Student: The target is a putative two-component response regulator from bacteria: MPAKVLIVDDEANIVISLEFLMQQAGYEVAIARNGEEALEQIENFRPDLILLDVMLPGVNGFDILQRVRQHASLHELPVIMLTAKGREVEVTKGLALGANAYITKPFSTRNLLEEVRRQLDACRQMDADKKHETLTD

The starting binder is an antibody Fv: VH: QVQLQESGPGLVAPSQSLSITCTVSGFSLTNVNINWVRQPPGKGLEWLGMIYYFEITAYNSALKSRLSISKDNSKSQVFLKMNSLHTDDTARYYCARRYTVKTPYWGQGTTLTVSS VL: DIVLTQSPASLSASVGETVTITCRASGNIRQYLAWYQQKQGKSPQLLVYYASNLEDGVPSRFSGSGSGTQYSLKINSLQPDDFGSYYCQHLYEYPTTFGGGTKLEIK

Here is the predicted structure of the unmutated complex.
């Protein structure tokens, strides 16, 4: 089954580009343009990875990240931050709060696709590690 | 079978430099983040810093002018380097694998003594 | 930097007792707090993450709670294996500092 990617960004040109790239890579995609939509989609769409712009109107992206990390079943869900140039303080904060990585806008197609794949693969490895622990008791 | 093992010089003179190696097995450093923590004898734990798999680092504020964390993915090794050593740097040094909100796997630690 | 103040610094208790260790943060850490157990001569072992989530394999007599700046680790029905040192650590921002520790000794 194709991996599910949630794009959380309110900038139309960015969303169009991200959606196209993720669909071309074979992912199922959902869009949220604000924090409230993102929280709804996390529950309804159940993504395997989130591309998250932390500077959103309403419920801000750090609150979304915290909600994922405190979630009983989704606390290890990969979150890649989308950041603007010059936002090093916000990047450092997001990484400390548990974001898995970041991508600076404007983004390289290659770097974006590689990072998404990396995070999805890391999640599968973590699931394999947990299965190994339970079998070896 | 996630394993981390620290190795270092054991004994170093003051003002010299330290290099401690964390060798990992059972996972790849290409997608894993590593913390460094130390513990002086009879004292508590002190966070030193970390390195993300994409090589961004963060350091303890008081020590950052003396610390450097780097890695070699092909050797499965992470390096902690500290210069201008003091006797107060005597401690057991740990590396630990950090997930997003937890640090579940720790090495056994290696002891550094800084003494003239 | 956020400072974590653990109390008490040391505690004596008997097998079967219930004890509580506290960790106070100098600023709101929004439940980004972990608890570790460390036995003499051993590496730290994760007990609790994100304030109240029990790590796999940790006995259910351990529980974490708290929010904002105030956090607690509770150990019900102490067992001989529970004696050792306990540390809190916040993961809210860099540097991710530890508390000073609590030594739990058998009475």
């Amino acid at each position: 089954m194709p991996a599910k990617v949630l794009i959380v960004d309110d900038e139309a040109n960015i969303v169009i580009s991200l959606e196209f790239l993720m669909q071309q890579a074979g992912y199922e995609v959902a869009i949220a343009r604000n924090g409230e939509e993102a929280l709804e989609q996390i529950e309804n769409f159940r993504p395997d990875l989130i591309l998250l712009d932390v500077m959103l109107p309403g419920v801000n992206g750090f609150d979304i990240l915290q909600r994922v990390r405190q979630h009983a079943s989704l606390h290890e869900l990969p979150v890649i931050m989308l950041t603007a140039k010059g936002r090093e303080v916000e990047v450092t904060k997001g990484l400390a709060l548990g974001a898995n990585a970041y991508i600076t806008k404007p983004f390289s197609t290659r770097n974006l696709l590689e990072e998404v794949r990396r995070q999805l693969d890391a999640c599968r490895q973590m699931d394999a590690d947990k299965k190994h622990e339970t079998l070896t008791d | 079978q996630v394993q981390l093992q620290e190795s270092g010089p054991g004994l170093v003179a003051p003002s010299q430099s330290l290099s401690i190696t964390c060798t990992v097995s059972g996972f790849s450093l290409t997608n894993v983040n590593i913390n460094w923590v130390r513990q002086p004898p009879g004292k508590g734990l002190e966070w030193l810093g970390m390195i993300y798999y994409f090589e961004i680092t963060a350091y303890n504020s008081a020590l950052k002018s003396r610390l450097s964390i780097s890695k070699d993915n092909s050797k499965s090794q992470v390096f902690l380097k500290m210069n201008s050593l003091h006797t107060d740097d005597t401690a057991r040094y740990y590396c630990a694998r950090r997930y997003t909100v937890k640090t579940p796997y720790w090495g056994q630690g290696t002891t550094l003594t800084v003494s003239s | 930097d956020i400072v974590l103040t653990q109390s008490p610094a040391s505690l004596s208790a008997s097998v079967g007792e219930t004890v509580t260790i506290t960790c106070r943060a100098s600023g709101n850490i929004r439940q980004y707090l972990a608890w570790y157990q460390q036995k003499q001569g051993k590496s730290p072992q994760l007990l609790v993450y994100y304030a109240s989530n029990l790590e796999d394999g940790v006995p259910s007599r351990f529980s974490g709670s708290g929010s904002g700046t105030q956090y607690s680790l509770k150990i019900n029905s102490l067992q001989p294996d529970d004696f050792g040192s306990y540390y809190c650590q916040h993961l809210y921002e860099y540097p991710t500092t530890f508390g000073g520790g609590t030594k739990l000794e058998i009475k």

Where do they meet?

Tutor: On the target's helices around Q66, L95 and M126, nearby loops including H75, and the strand at Y102. Binder residues carry VH or VL, numbered sequentially along each chain; unlabelled residues are the target's. Every structure and outcome here is a computer prediction, not a measurement.

Student: Do VH R97Y and VL Y50T together hurt or help binding?

Tutor: They help, by prediction, and both carry forward. VH 97 trades a salt bridge with D129 for packing against M126. VL 50 gives up its hydrogen bond to Q66 and packing on Q70, and just grazes R69. The contacts don't readily explain the gain.

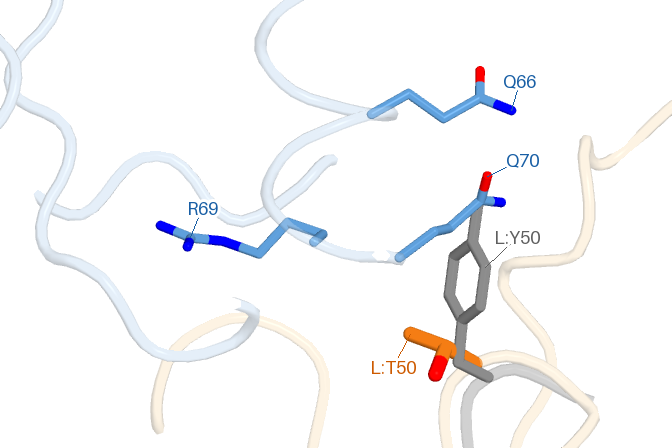
VL Y50T near Q66, R69 and Q70, with the old side chain gray, the new one orange and target residues blue. Each close-up shows one of several predicted models, with close polar atoms joined by dashes; the text goes by what most predictions agree on, which may be fewer bonds.

Student: Is binding stronger or weaker with VH Y105V and VL Y92F?

Tutor: Much weaker, as predicted, with no reliable placement on the target. The tyrosines lie against M126 and L97 respectively. Valine shortens one and phenylalanine removes the other's hydroxyl; either could be responsible.

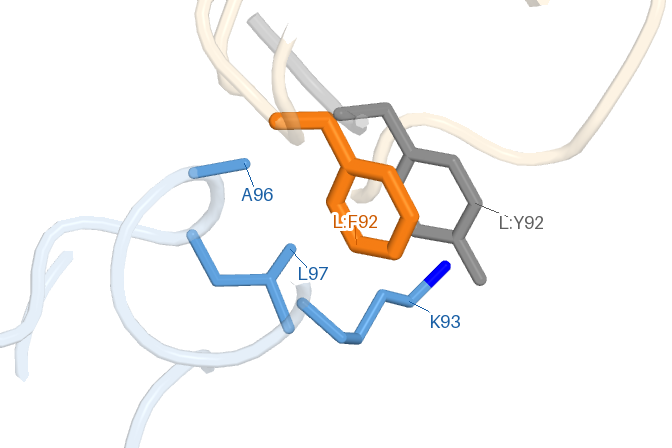
VL Y92F laid onto the earlier design's pose, beside K93, A96 and L97.

Student: How would VL Y49A fare against the running best?

Tutor: Likely far worse, with no dependable pose. This framework tyrosine packs against H75 and hydrogen-bonds to it. Alanine is presumably too short to reach.

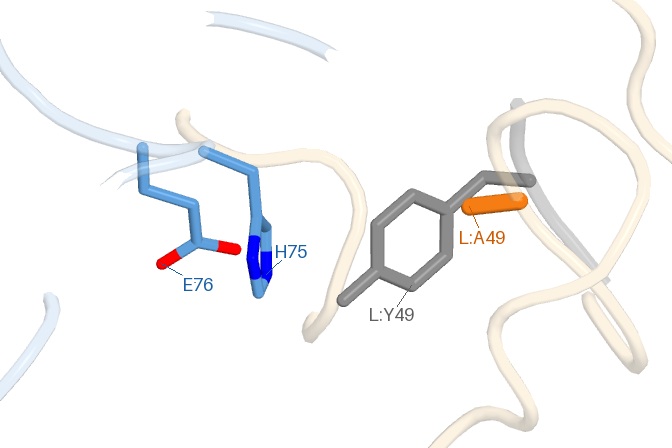
VL Y49A laid onto the earlier design's pose, beside H75 and E76.

Student: What's the effect of VH R98E?

Tutor: Strongly negative in the prediction, leaving the pose uncertain. The arginine hydrogen-bonds to the A96 backbone. A carbonyl there would suit a donor, which glutamate's carboxylate is not.

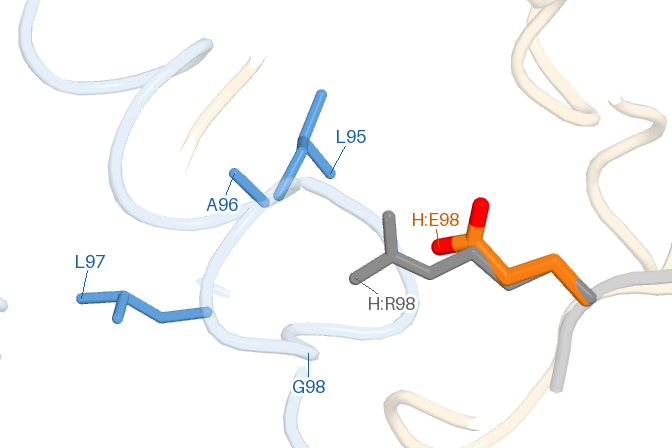
VH R98E laid onto the earlier design's pose, near L95, A96, L97 and G98.

Student: How would VH Y52E with VL Y49E change engagement?

Tutor: Predicted engagement weakens greatly, and no convincing complex emerges. VH Y52 packs on L95 and bonds to its backbone, while VL Y49 holds H75. Charged glutamates probably replace those rings poorly, though their effects can't be separated.

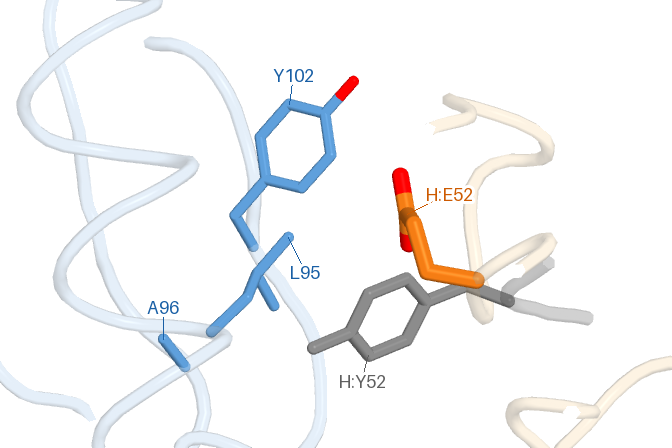
VH Y52E laid onto the earlier design's pose, near L95, A96 and Y102.

Student: Can you predict the consequence of VH F54H with VH Y97R?

Tutor: Probably stronger engagement, so this becomes the running best. The restored arginine regains the D129 salt bridge and also packs on M126. VH 54 leaves L95, A101 and Y102 and merely brushes E115, while VH Y52 shifts its backbone partner from L95 to N100. Neither mutation can claim the gain alone.

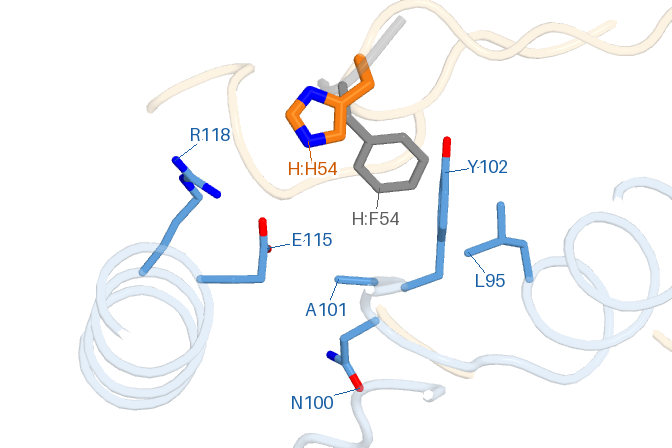
VH F54H amid L95, N100, A101, Y102, E115 and R118.

Student: Do VH N31K and VL Y94I help or hurt?

Tutor: They hurt predicted binding badly. VH 31 keeps A122 but loses R118, perhaps because lysine and arginine repel. VL 94 goes from packing on A96 to scarcely meeting it. Hydrogen bonds from VH Y52 to N100 and VL Y92 to K93 also disappear.

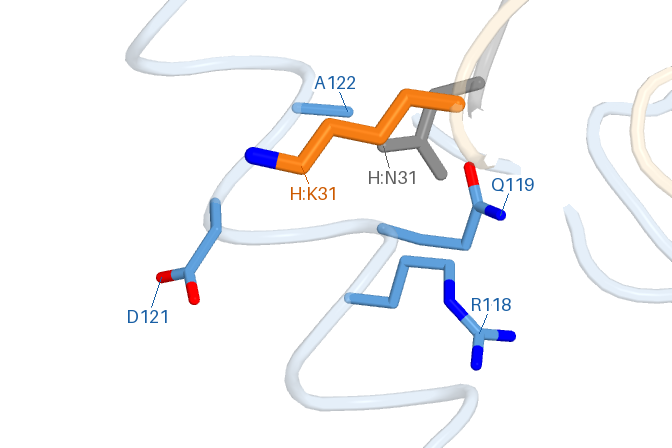
VH N31K beside R118, Q119, D121 and A122.

Student: Stronger or weaker with VL Y32N?

Tutor: Stronger, by prediction, and it joins the running best. The tyrosine packs on Q66 and L97 and bonds to the L97 backbone; asparagine only skims them and Q70. VL Y92 gains a backbone hydrogen bond with K93, while VL R30 loses a bond to Q66. Less bulk may let neighbours settle, but the contacts leave the gain largely unexplained.

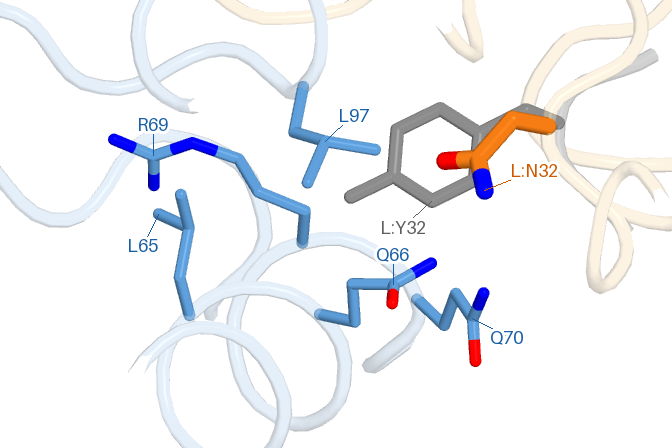
VL Y32N among L65, Q66, R69, Q70 and L97.

Student: Were the binder to carry VH R97K and VL N32H, how would it fare?

Tutor: Likely far worse than the running best. Histidine packs on L97, but lysine holds neither M126 nor D129, and VH Y99 loses E76 and N100. Positive charge alone seems insufficient at VH 97, although histidine may share the blame.

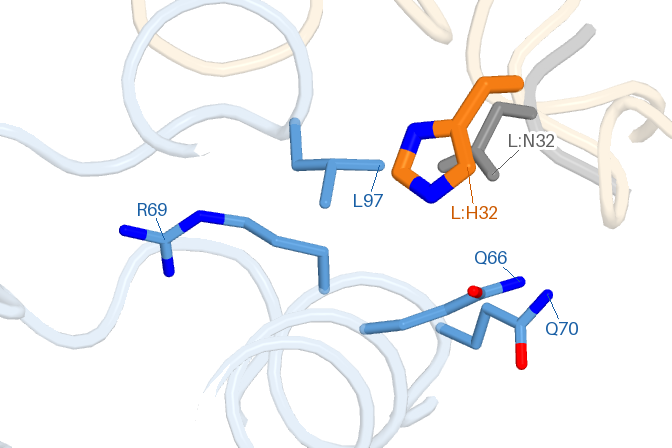
VL N32H near Q66, R69, Q70 and L97.

Student: What's the effect of VH Y53I with VH K102Y?

Tutor: Negative, as modelled. VH Y102 replaces a like-charge encounter with K130 by hydrogen bonds to K130 and E76. But VH I53 keeps only A101, losing the packing and backbone bond at the target's Y102. That loss may outweigh the relief.

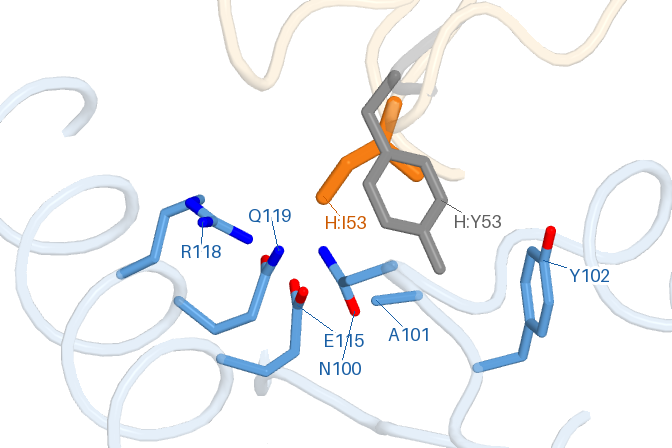
VH Y53I near N100, A101, Y102, E115, R118 and Q119.

Student: How would VL Y49R and VL Y92K change engagement?

Tutor: They weaken it in the prediction. Arginine still packs on H75 and adds hydrogen bonds to it and the backbone of R69, H71 and A72. Lysine, however, loses K93 and hardly reaches L97, and VL E93's salt bridge with K93 breaks. Placing positive charge near K93 may be the cost.

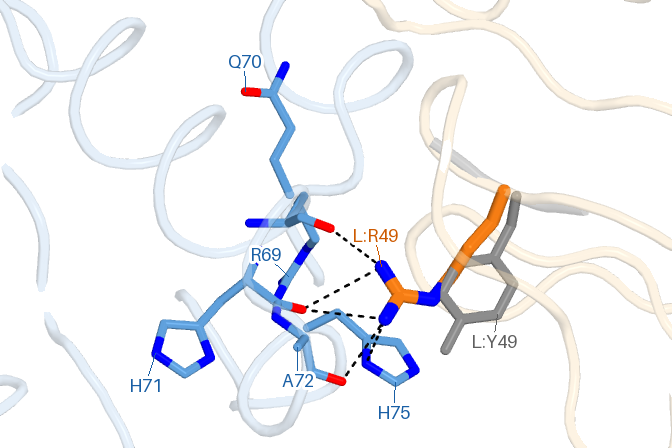
VL Y49R beside R69, Q70, H71, A72 and H75.

Student: What do you predict for VH R97T with VL Y92V?

Tutor: Probably much weaker engagement. Threonine loses M126 and D129, while valine only grazes K93 and L97, which the tyrosine covers. Both replacements look too short for these contacts.

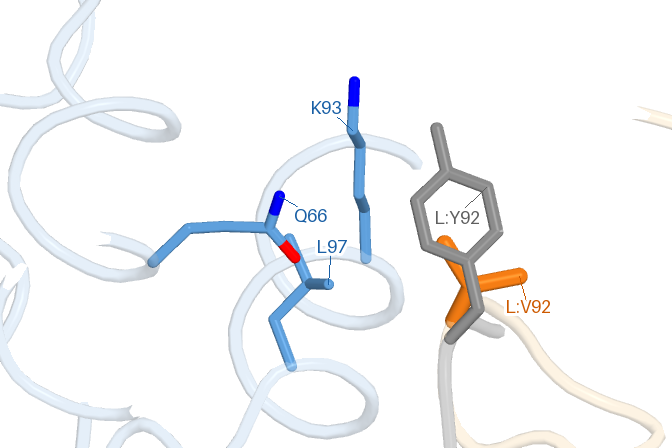
VL Y92V near Q66, K93 and L97.

Student: Do VH V101I and VL N53F hurt or help?

Tutor: Neither; predicted binding is about equal, so the running best stays. Isoleucine packs on R69 and H75 as valine does. Phenylalanine exchanges a bond to the Q70 backbone for packing along Q70, H71 and A72, possibly an even trade.

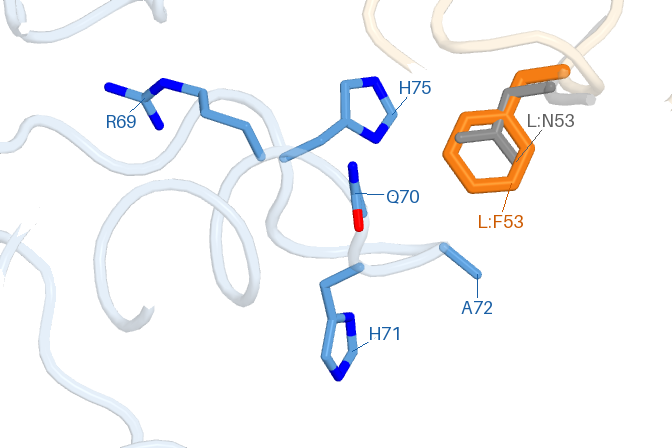
VL N53F beside R69, Q70, H71, A72 and H75.

Student: Is VH T100Y stronger or weaker?

Tutor: Far weaker, by prediction. Tyrosine keeps threonine's contact with R69 and adds E76, N100 and M126. Yet VH Y99 loses its bond to N100 and VH V101 loses H75, suggesting the ring crowds its own loop.

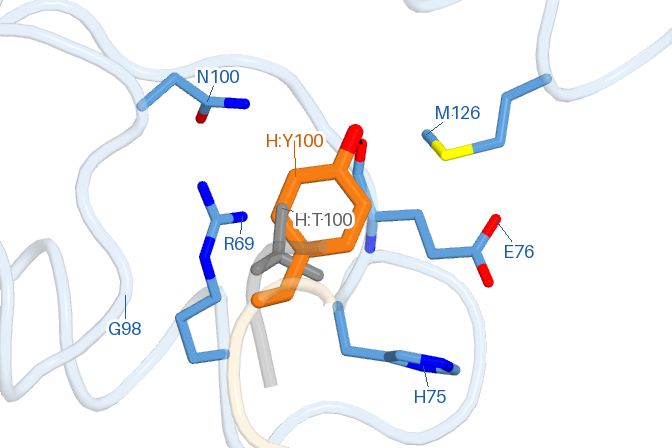
VH T100Y among R69, H75, E76, G98, N100 and M126.

Student: How would VL R30N fare?

Tutor: Likely on par with the running best, which stands. The D63 salt bridge goes, a hydrogen bond to Q66 appears, and the backbone bond with Q70 persists. That salt bridge therefore looks replaceable.

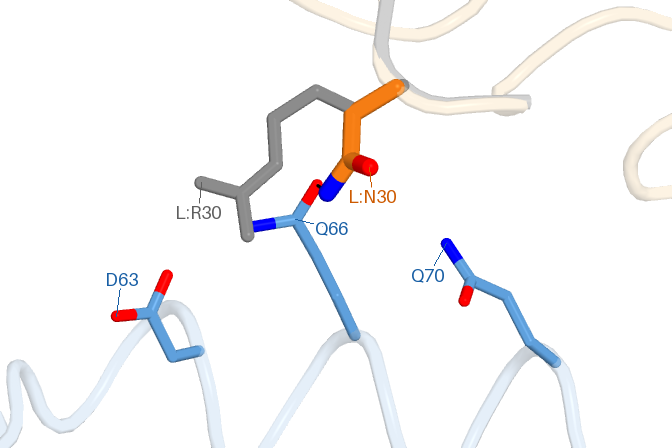
VL R30N near D63, Q66 and Q70.

Student: What's the effect of VH R98P with VH Y99T?

Tutor: Strongly negative, as computed. Proline cannot donate the hydrogen bond to A96. Threonine loses the tyrosine's M126 packing and N100 bond and hardly meets E76. VH R97 also slips off M126, so the wider loop may be disturbed.

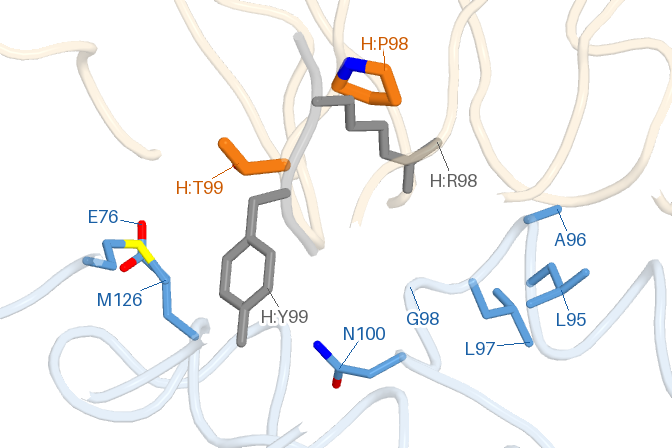
VH R98P and VH Y99T near E76, L95, A96, L97, G98, N100 and M126.

Student: Which design is best overall?

Tutor: The one carrying VH F54H, VL Y32N and VL Y50T, with VH R97 restored. Its interface is confidently modelled, and it is predicted to bind far better than the start: VH: QVQLQESGPGLVAPSQSLSITCTVSGFSLTNVNINWVRQPPGKGLEWLGMIYYHEITAYNSALKSRLSISKDNSKSQVFLKMNSLHTDDTARYYCARRYTVKTPYWGQGTTLTVSS VL: DIVLTQSPASLSASVGETVTITCRASGNIRQNLAWYQQKQGKSPQLLVYTASNLEDGVPSRFSGSGSGTQYSLKINSLQPDDFGSYYCQHLYEYPTTFGGGTKLEIK

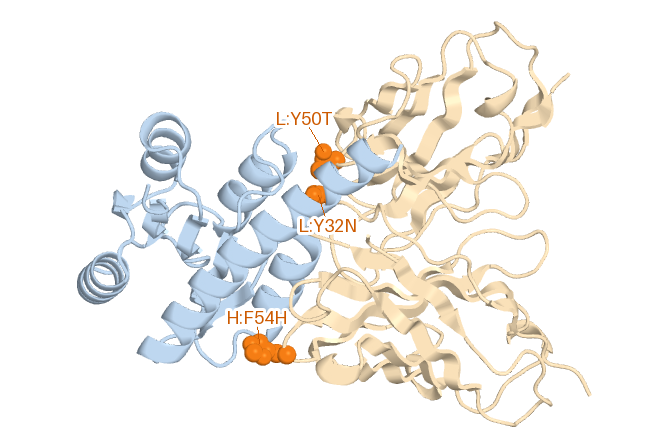
The whole final complex, target pale blue and binder pale orange, with side chains that differ from the start as orange spheres.

Student: So what does this target want from a binder?

Tutor: The predictions favor VH R98 as a donor to the A96 backbone, a compact residue at VH 100, and a large side chain at VL 49 to reach H75. Paired mutations suggest, less certainly, keeping VH R97 against M126 and D129, and tyrosines at VH 52 by L95, VH 53 by Y102, VH 99 by N100, and VL 92 and 94 along K93 to L97.

They also favor asparagine over tyrosine at VL 32, accommodate smaller polar residues at VL 50 and VH 54, and allow some freedom at VL 30, VL 53 and VH 101. They argue against shortening the main contact residues, acid at VH 98, and possibly lysine facing R118 or K93. Extra contacts are no guarantee of better predicted binding, especially when neighbours lose theirs.